# Mutating an antibody Fv against an Aminobacterium protein

The target was the dinitrogenase iron-molybdenum cofactor biosynthesis protein from Aminobacterium.

Target sequence (residues cited without a prefix): MRIAAAVNEPSLTSSIAERFARAPYFVILDEEGTLLETIQNPLLEQGHGAGGAAARLLSKYNIDIVIVPHVGPNAENALKLAGIKYIKAEGLTLKEALIRVKELS

Starting Fv (heavy chain H:, light chain L:, each numbered sequentially): VH: QVQLQQSGAELAKPGASVNLSCKASGYTSTSYLIHWVKQRPGQGLEWIGYIAMLFEIASYNQQFKDKATLTADKSSSTAYMQLSRLTYEDSSVYYCARYTYVLGRDGYITVVWGTGTTVTVSS VL: DVLMTQIPLSLPVSLGDQASISCRSSQNLDDGNGFTSLEWYLQKPGQSPKLLIYKVSNRASGVPDRFSGSGSGTDFTLKISRVEAEDLGVYYCFQRVYGPRTFGSGTKLEIK

A model of the two together, with the target as the first chain:
């Protein structure tokens, strides 16, 4: 299983970013918290449609679940179309968010 | 086969603290959570919180945040709950429950409950 | 906190009857994430709770097929197609979608 997260820093000790599409980084983890990949977000300056673009970006990485702070309708629809489930983790650390993925899934 | 061993009954005075334990024998993975649940005599179930063995991270019901402290020892597969500043309202049976989550398309959960520890707060 | 309201609080039955227990949440548990972590537990007198149903409709291992769960949004139902003596006890719904996690008030299934 591959788990993506919208994060402020490209490390396991990061907090979850405040906005999905505007996160400085995305990281990809396994269920045990192993950091598999780090993505510097290429979409930071994009105007409208950023949520959809972020979902399309993540679709290239074979993501099963994405950890986001919250999600709007456009991002939600784009994630659904990409076959990526999401977990809301506003205010959590990445470690706490990974535990929530396990608890909710 | 996984079994949960809960510590024995506690008799305590108001204002004291007690330490309860919950040991998961026969299981070597650290990818589980131990939930704690309170049940007053003749009443329903109240969720206290959990301790996740991965990273040893606790999450609490706000109502119990100043009452309960959840910790774990991964090496002994044991979870602990300390109840502090006991009052008569803390007299209850306290259960631990081990949740194991299998993720993925065919994912499922397994839940094993301990037999409960009775705490009696009396003068 | 998410309030879980169970109806009825007491359900007297004859053996062999169908039983139906309702659980209503104060918030939508289908919050668009594709996970509906709603469970049903049975607690027999003097015993610990036992998991019956997880994720609304999935039977836990070893649970007979006479138990079924259904529902979505805020409304969930546990049905027992043919009540047996071993089914007597108190049934609780439980949500793990929002913090704090919350149990329903309980439904006692008992003989008429």
């Amino acid at each position: 299983m591959r788990i993506a997260a919208a994060v402020n820093e490209p490390s396991l000790t990061s907090s979850i970013a405040e906005r999905f599409a505007r996160a400085p980084y995305f990281v990809i983890l396994d269920e045990e918290g192993t950091l598999l990949e780090t993505i510097q977000n290429p979409l930071l300056e994009q105007g409208h449609g950023a949520g959809g673009a972020a979902a399309r970006l993540l679709s290239k990485y074979n993501i099963d679940i994405v950890i986001v702070p919250h999600v709007g309708p456009n991002a939600e629809n784009a994630l659904k179309l990409a076959g990526i489930k999401y977990i809301k983790a506003e205010g959590l650390t990445l470690k706490e968010a990974l535990i929530r993925v396990k608890e909710l899934s | 086969q996984v079994q949960l061993q809960q510590s024995g009954a506690e008799l305590a005075k108001p204002g004291a603290s007690v330490n309860l334990s919950c040991k998961a024998s026969g299981y070597t993975s650290t990818s589980y959570l131990i939930h704690w649940v309170k049940q007053r005599p003749g009443q329903g179930l109240e969720w206290i919180g959990y301790i996740a063995m991965l990273f040893e991270i606790a999450s609490y019901n706000q109502q119990f945040k100043d009452k309960a402290t959840l910790t774990a020892d991964k090496s002994s597969s044991t979870a602990y709950m300390q109840l502090s500043r006991l009052t008569y309202e803390d007299s209850s049976v306290y259960y631990c429950a081990r949740y194991t989550y299998v993720l993925g398309r065919d994912g499922y959960i397994t839940v094993v409950w301990g037999t409960g520890t009775t705490v009696t707060v009396s003068s | 906190d998410v309030l879980m309201t169970q109806i009825p609080l007491s359900l007297p039955v004859s053996l062999g009857d169908q039983a139906s227990i309702s659980c209503r949440s104060s918030q939508n548990l289908d919050d668009g994430n594709g996970f509906t972590s709603l469970e049903w537990y049975l607690q027999k007198p003097g015993q610990s709770p036992k998991l019956l149903i997880y994720k609304v409709s999935n039977r836990a291992s070893g649970v007979p097929d006479r138990f079924s769960g259904s529902g979505s949004g805020t409304d969930f139902t546990l049905k027992i197609s043919r009540v047996e003596a071993e089914d007597l006890g108190v049934y609780y719904c439980f949500q793990r979608v929002y913090g704090p996690r919350t149990f329903g008030s309980g439904t006692k299934l008992e003989i008429k």

All structures and outcomes below were predicted by computer, and none was measured in an assay.

## Round 1: H:Leu103Pro and L:Phe35Ser

Bearing H:Leu103Pro and L:Phe35Ser, the binder was predicted to bind far less strongly than the starting design, which remained the incumbent. In CDR-H3, H:Leu103 had rested against Met1, Glu31, Lys102 and Ser105; in CDR-L1, L:Phe35 had covered Lys85, Ile87, Leu104 and Ser105. The variant could not be placed reliably, perhaps because both mutations removed nonpolar surface.

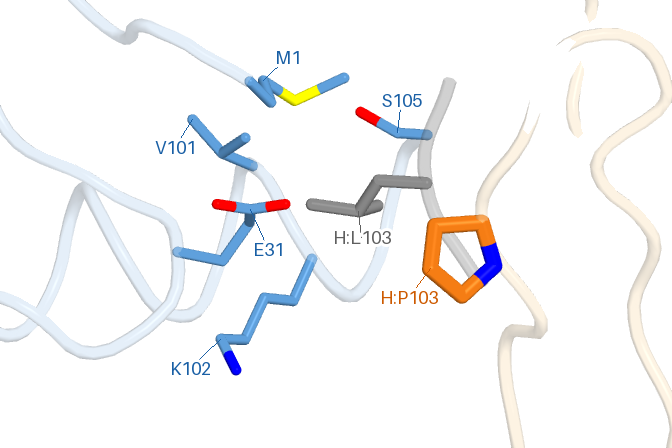
H:Leu103Pro is overlaid on the earlier pose, with the old side chain gray, the new orange, and target residues including Met1, Glu31 and Lys102 blue. Dashes in these pictures mark polar contacts in a single prediction; only those that persist from model to model count as bonds in the text.

## Round 2: H:Leu54Gln and L:Phe35Trp

Evaluated together, H:Leu54Gln and L:Phe35Trp gave stronger predicted binding and a new incumbent. In CDR-H2, glutamine traded leucine's contacts with Ile99 and Lys102 for a hydrogen bond to the Glu32 backbone. The larger tryptophan kept Lys85, Leu104 and Ser105 and reached Ile65 instead of Ile87. Either the polar bond or the broader ring could have helped.

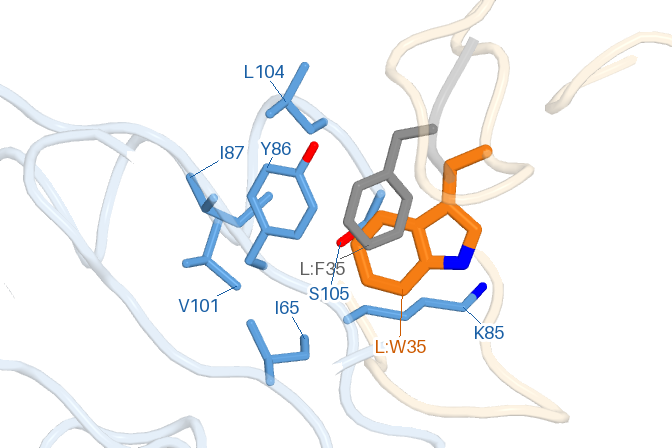
L:Phe35Trp is shown with Ile65, Lys85, Ile87, Leu104 and Ser105.

## Round 3: H:Tyr50Asn and H:Gly104Ser

Predicted affinity for the H:Tyr50Asn and H:Gly104Ser variant went down, and the incumbent stayed. The CDR-H2 tyrosine had lain against Ile99 and Glu103 on the target's helix. Asparagine hydrogen-bonded to Glu103 but left Ile99, probably a poor exchange for the ring. H:Ser104, like the glycine, only grazed Met1.

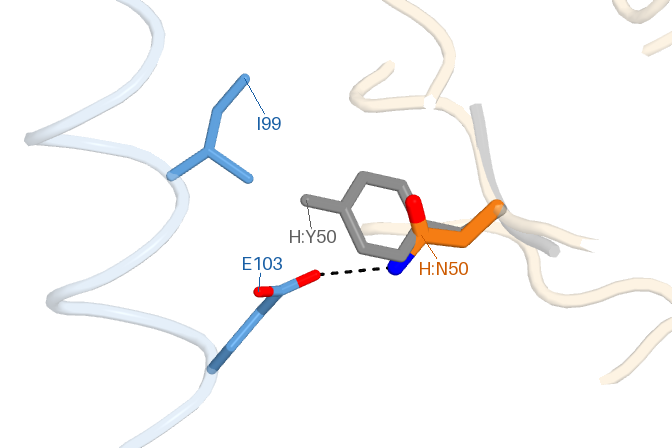
H:Tyr50Asn appears beside Ile99 and Glu103.

## Round 4: H:Gln54Met and H:Phe55Lys

Had H:Gln54Met and H:Phe55Lys been adopted, the predicted hold on the target would have been far weaker. No dependable complex emerged. Methionine could not reproduce glutamine's bond to Glu32, and lysine put a positive charge where phenylalanine had touched Lys95 and Ile99, a likely mismatch with both.

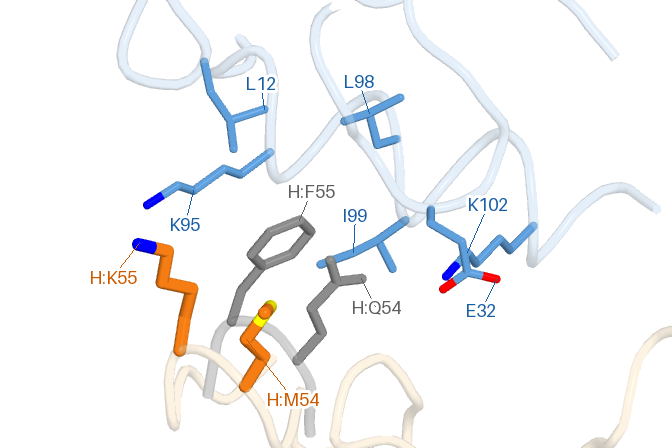
H:Gln54Met and H:Phe55Lys are overlaid on the earlier pose near Glu32, Lys95 and Ile99.

## Round 5: H:Ser31Pro and H:Gln54Leu

Versus the incumbent, the H:Ser31Pro and H:Gln54Leu variant was predicted to be much the weaker binder and was dropped. Its placement was uncertain. Proline removed the CDR-H1 hydroxyl that had bonded to Glu32 and Lys102, and leucine removed the amide facing Glu32. Since the starting design had tolerated this leucine, proline was the likelier cause.

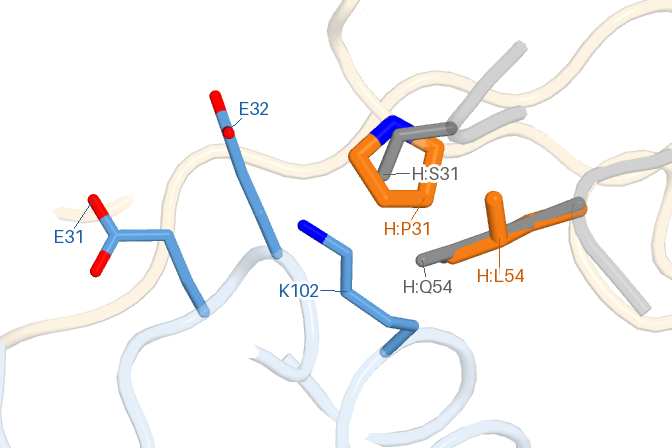
H:Ser31Pro and H:Gln54Leu are shown with Glu31, Glu32 and Lys102.

## Round 6: H:Phe55Leu and H:Leu103Thr

For H:Phe55Leu and H:Leu103Thr, the computed call was worse, and neither was kept. H:Leu55 still met Lys95 and Ile99, although neighbouring H:Gln54 lost its bond to Glu32. The shorter, polar H:Thr103 retained Met1 but no longer reached Glu31 or Lys102. Reduced bulk at either site may have loosened the fit.

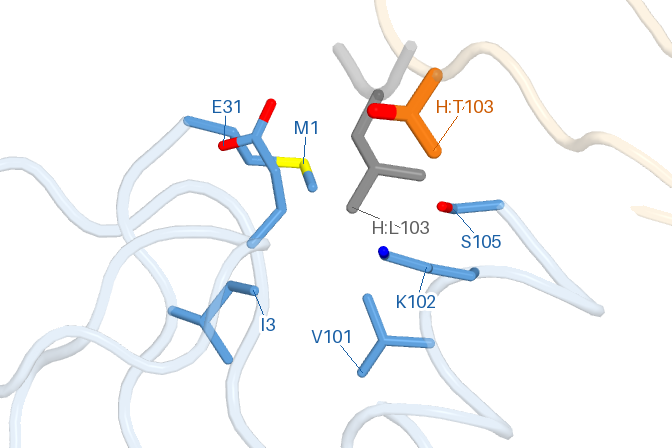
H:Leu103Thr appears with Met1, Glu31 and Lys102.

## Round 7: H:Phe55Leu and L:Lys55Leu

Bearing H:Phe55Leu and L:Lys55Leu, the binder was expected to bind far less strongly and was discarded. It found no convincing position on the target. H:Leu55 had permitted a complex in round 6, so suspicion fell on CDR-L2, where L:Lys55 had touched the polar Ser105 and leucine offered neither charge nor a side-chain hydrogen bond.

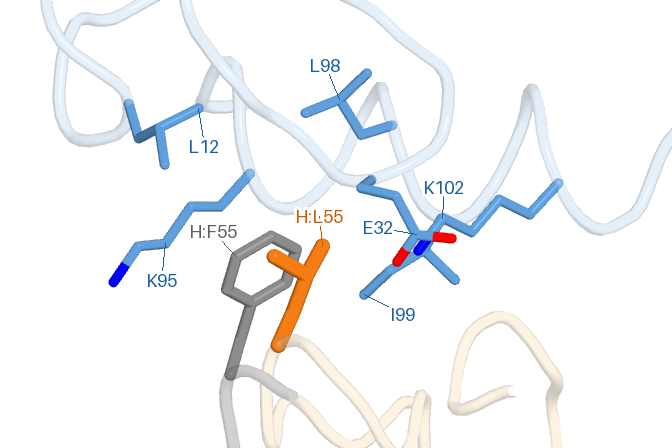
H:Phe55Leu is shown among Leu12, Lys95, Leu98 and Ile99.

## Round 8: L:Asp31Thr and L:Arg96Asp

On evaluation, L:Asp31Thr with L:Arg96Asp gave far weaker predicted binding, leaving the incumbent in place. The complex could not be modelled with confidence. L:Asp31 had merely brushed Leu104, whereas L:Arg96 in CDR-L3 had hydrogen-bonded to the backbone of Glu103 and Ser105. Aspartate could not donate such bonds and may have repelled Glu103.

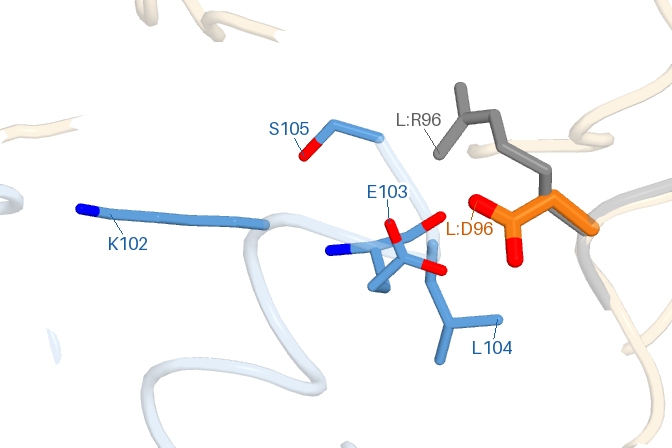
L:Arg96Asp is overlaid on the earlier pose beside Glu103 and Ser105.

## Round 9: H:Tyr101Val and L:Asn33Asp

Predicted affinity fell sharply with H:Tyr101Val and L:Asn33Asp, and both were rejected. No reliable arrangement was found. Valine lacked the ring that had leaned on Lys102 and Glu103. L:Asn33 had bonded to Lys85 through its own backbone and also to the backbone of Tyr86; aspartate presumably lacked the donor needed for the latter.

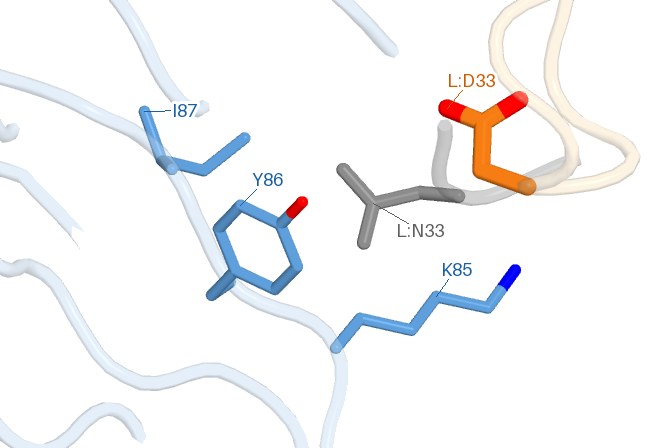
L:Asn33Asp is overlaid on the earlier pose alongside Lys85, Tyr86 and Ile87.

## Round 10: H:Ile57Phe and L:Ser37Val

Adopting H:Ile57Phe and L:Ser37Val would have weakened the predicted hold, so the incumbent stood. Phenylalanine in CDR-H2 kept Ile99 but shifted from Lys95 to Glu96. Valine in CDR-L1 replaced serine's hydrogen bond to the Leu104 backbone with simple packing, and L:Arg96 lost its bond to Ser105. The added bulk apparently did not repay these polar losses.

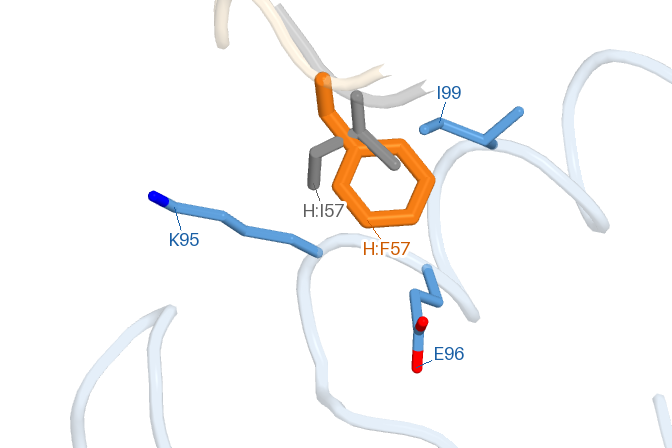
H:Ile57Phe appears with Lys95, Glu96 and Ile99.

## Round 11: H:Tyr50His and L:Ser37Leu

Against the incumbent, the H:Tyr50His and L:Ser37Leu variant was modelled as a far weaker binder and set aside. Histidine bonded to Glu103 but gave up Ile99, as asparagine had. Leucine touched Leu104 without bonding to its backbone, as valine had. These losses may have compounded, despite new CDR-H1 contacts with Glu32 and Lys102.

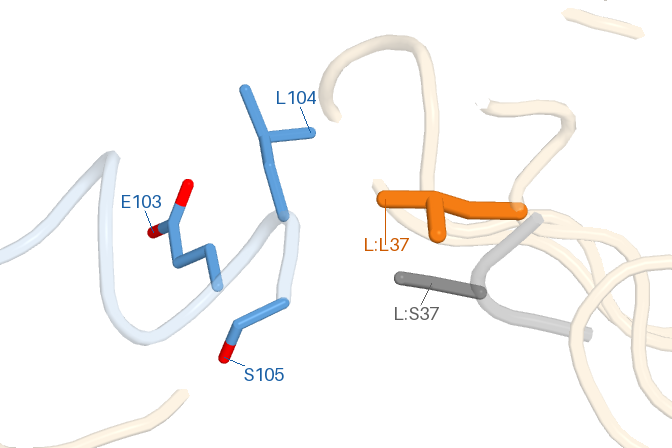
L:Ser37Leu is shown beside Glu103, Leu104 and Ser105.

## Round 12: H:Phe55Tyr and L:Arg96Lys

For H:Phe55Tyr and L:Arg96Lys, the computed call was better, and the variant became the incumbent. Tyrosine preserved the aromatic contact with Lys95 and Ile99. Lysine kept the positive charge but exchanged arginine's bonds to Glu103 and Ser105 for one from its own backbone to Arg100. L:Lys55 regained a bond to the Ser105 backbone, while L:Ser37 lost its bond to Leu104. These exchanges did not clearly explain the gain.

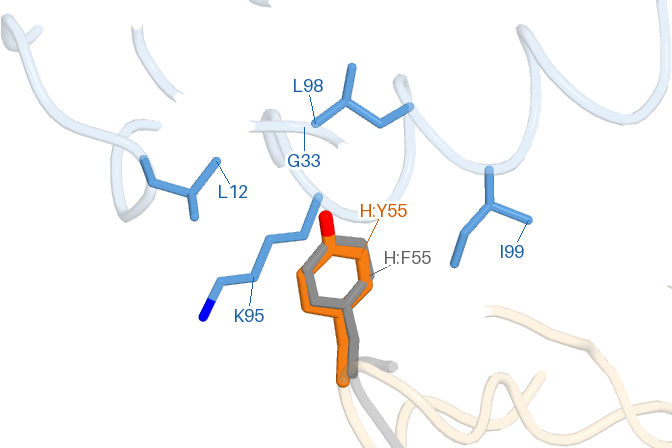
H:Phe55Tyr appears among Leu12, Lys95, Leu98 and Ile99.

## Round 13: L:Ser37Arg and L:Val97Trp

Carrying L:Ser37Arg and L:Val97Trp, the binder was predicted to bind far less strongly, and neither mutation survived. Arginine left serine's bond to the Glu103 backbone to touch and hydrogen-bond with Leu104 and Ser105. Tryptophan also reached Leu104 but lost the bond from valine's backbone to Arg100. The new contacts alone did not explain the drop; the large side chains may have crowded the helix end.

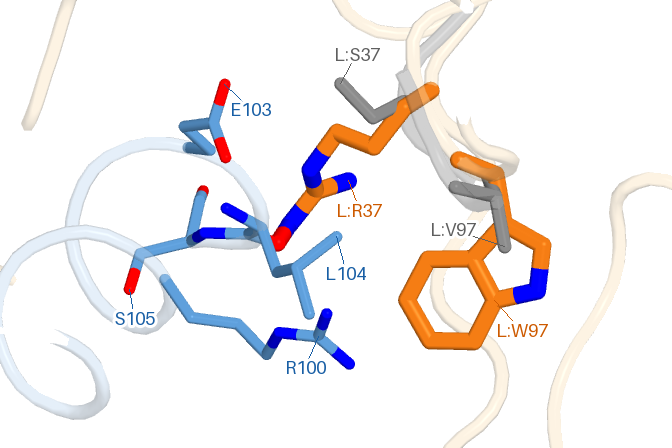
L:Ser37Arg and L:Val97Trp are shown with Arg100, Glu103, Leu104 and Ser105.

## Round 14: H:Tyr101Gly and H:Gly104Asp

Evaluated as a pair, H:Tyr101Gly and H:Gly104Asp gave weaker predicted binding than the incumbent, which was retained. Neither new residue touched the target consistently. Tyrosine's contacts with Lys102 and Glu103 vanished, and H:Leu103 lost Glu31 and Lys102, suggesting that CDR-H3 had partly disengaged.

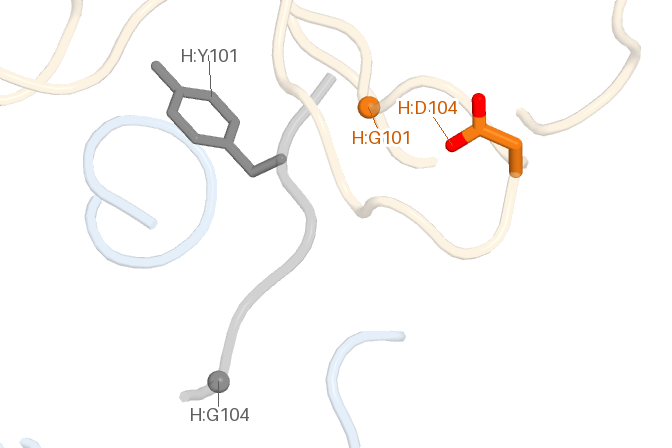
H:Tyr101Gly and H:Gly104Asp are shown with the old binder overlaid on the new pose and no target residue near enough to draw.

## Round 15: H:Ile57Phe and L:Lys55Thr

Predicted affinity dropped steeply with H:Ile57Phe and L:Lys55Thr, and the incumbent stayed. No trustworthy binding geometry emerged. H:Ile57 had rested on Lys95, and phenylalanine there had still allowed a complex in round 10. That pointed tentatively to threonine, probably too short to reproduce lysine's bond to the Ser105 backbone.

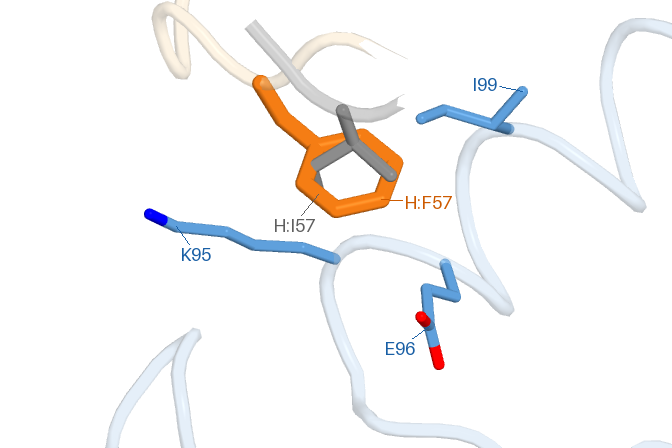
H:Ile57Phe is shown near Lys95, Glu96 and Ile99.

## Round 16: H:Tyr55Trp and L:Tyr98Lys

With H:Tyr55Trp and L:Tyr98Lys, the target was expected to be held more tightly, and both were adopted. Tryptophan kept Lys95 and Ile99 and extended to Leu12 and Leu98, while H:Ser31 gained a bond to Glu32. L:Lys98, like the tyrosine, hardly reached Arg100. Fuller coverage of the hydrophobic patch was a plausible cause, although the mutations were not tested separately.

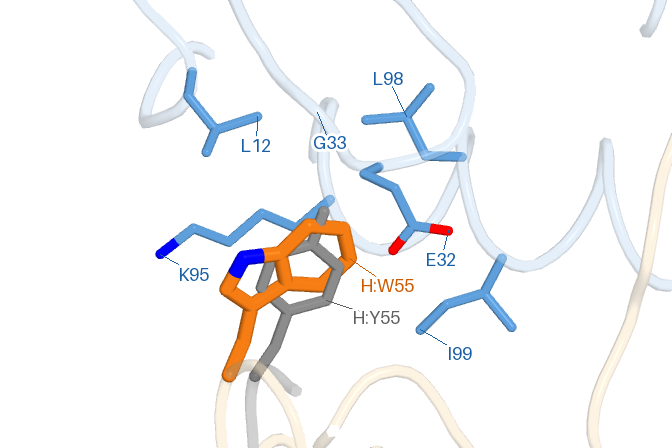
H:Tyr55Trp appears with Leu12, Lys95, Leu98 and Ile99.

## Round 17: H:Ser31Thr and L:Val97Leu

Versus the incumbent, the H:Ser31Thr and L:Val97Leu variant was predicted to be the weaker binder and was not kept. Despite its hydroxyl, threonine lost serine's bonds to Glu32 and Lys102, perhaps because its methyl group altered the geometry. Leucine preserved the backbone bond to Arg100 and added contact with Leu104, making threonine the more apparent liability.

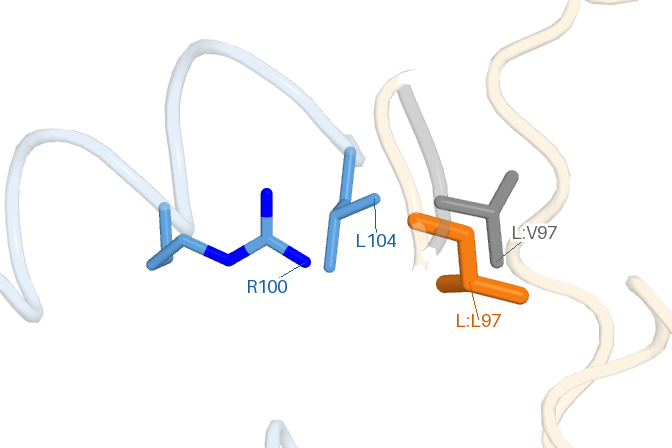
L:Val97Leu is shown beside Arg100 and Leu104.

## The resulting design

The best design came from round 16 and was predicted to bind far better than the start, with a confidently modelled interface. It carried H:Leu54Gln, H:Phe55Trp, L:Phe35Trp, L:Arg96Lys and L:Tyr98Lys.

Final sequence: VH: QVQLQQSGAELAKPGASVNLSCKASGYTSTSYLIHWVKQRPGQGLEWIGYIAMQWEIASYNQQFKDKATLTADKSSSTAYMQLSRLTYEDSSVYYCARYTYVLGRDGYITVVWGTGTTVTVSS VL: DVLMTQIPLSLPVSLGDQASISCRSSQNLDDGNGWTSLEWYLQKPGQSPKLLIYKVSNRASGVPDRFSGSGSGTDFTLKISRVEAEDLGVYYCFQKVKGPRTFGSGTKLEIK

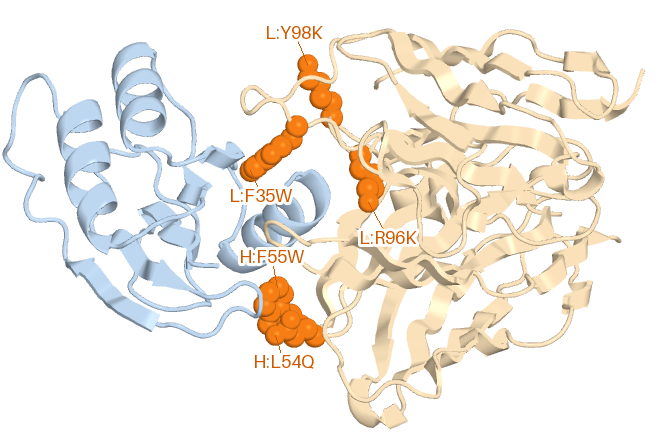
The final complex is shown with the target pale blue, the binder pale orange and the side chains that differ from the start as orange spheres.

## What this target asked of a binder

The predictions favored gripping the Lys95–Leu104 helix with a large aromatic at each end: H:Trp55 over Leu12, Lys95, Leu98 and Ile99, and L:Trp35 between Leu104 and the strand residues Ile65, Lys85 and Ile87. They also favored keeping the rings of H:Tyr50 and H:Tyr101 and the aliphatic H:Ile57 and H:Leu103 along that helix.

Around this core, they favored hydrogen-bonding side chains: H:Ser31 and H:Gln54 toward Glu32, L:Asn33 toward Tyr86, and a small L:Ser37 at the helix end, with positive charge nearby at L:Lys55 and L:Lys96.

They disfavored prolines at contacting loop positions, smaller replacements for the aromatics, acidic replacements for L:Asn33 or L:Lys96, and bulk in place of L:Ser37. Because every round paired two mutations, these single-position preferences remained inferences.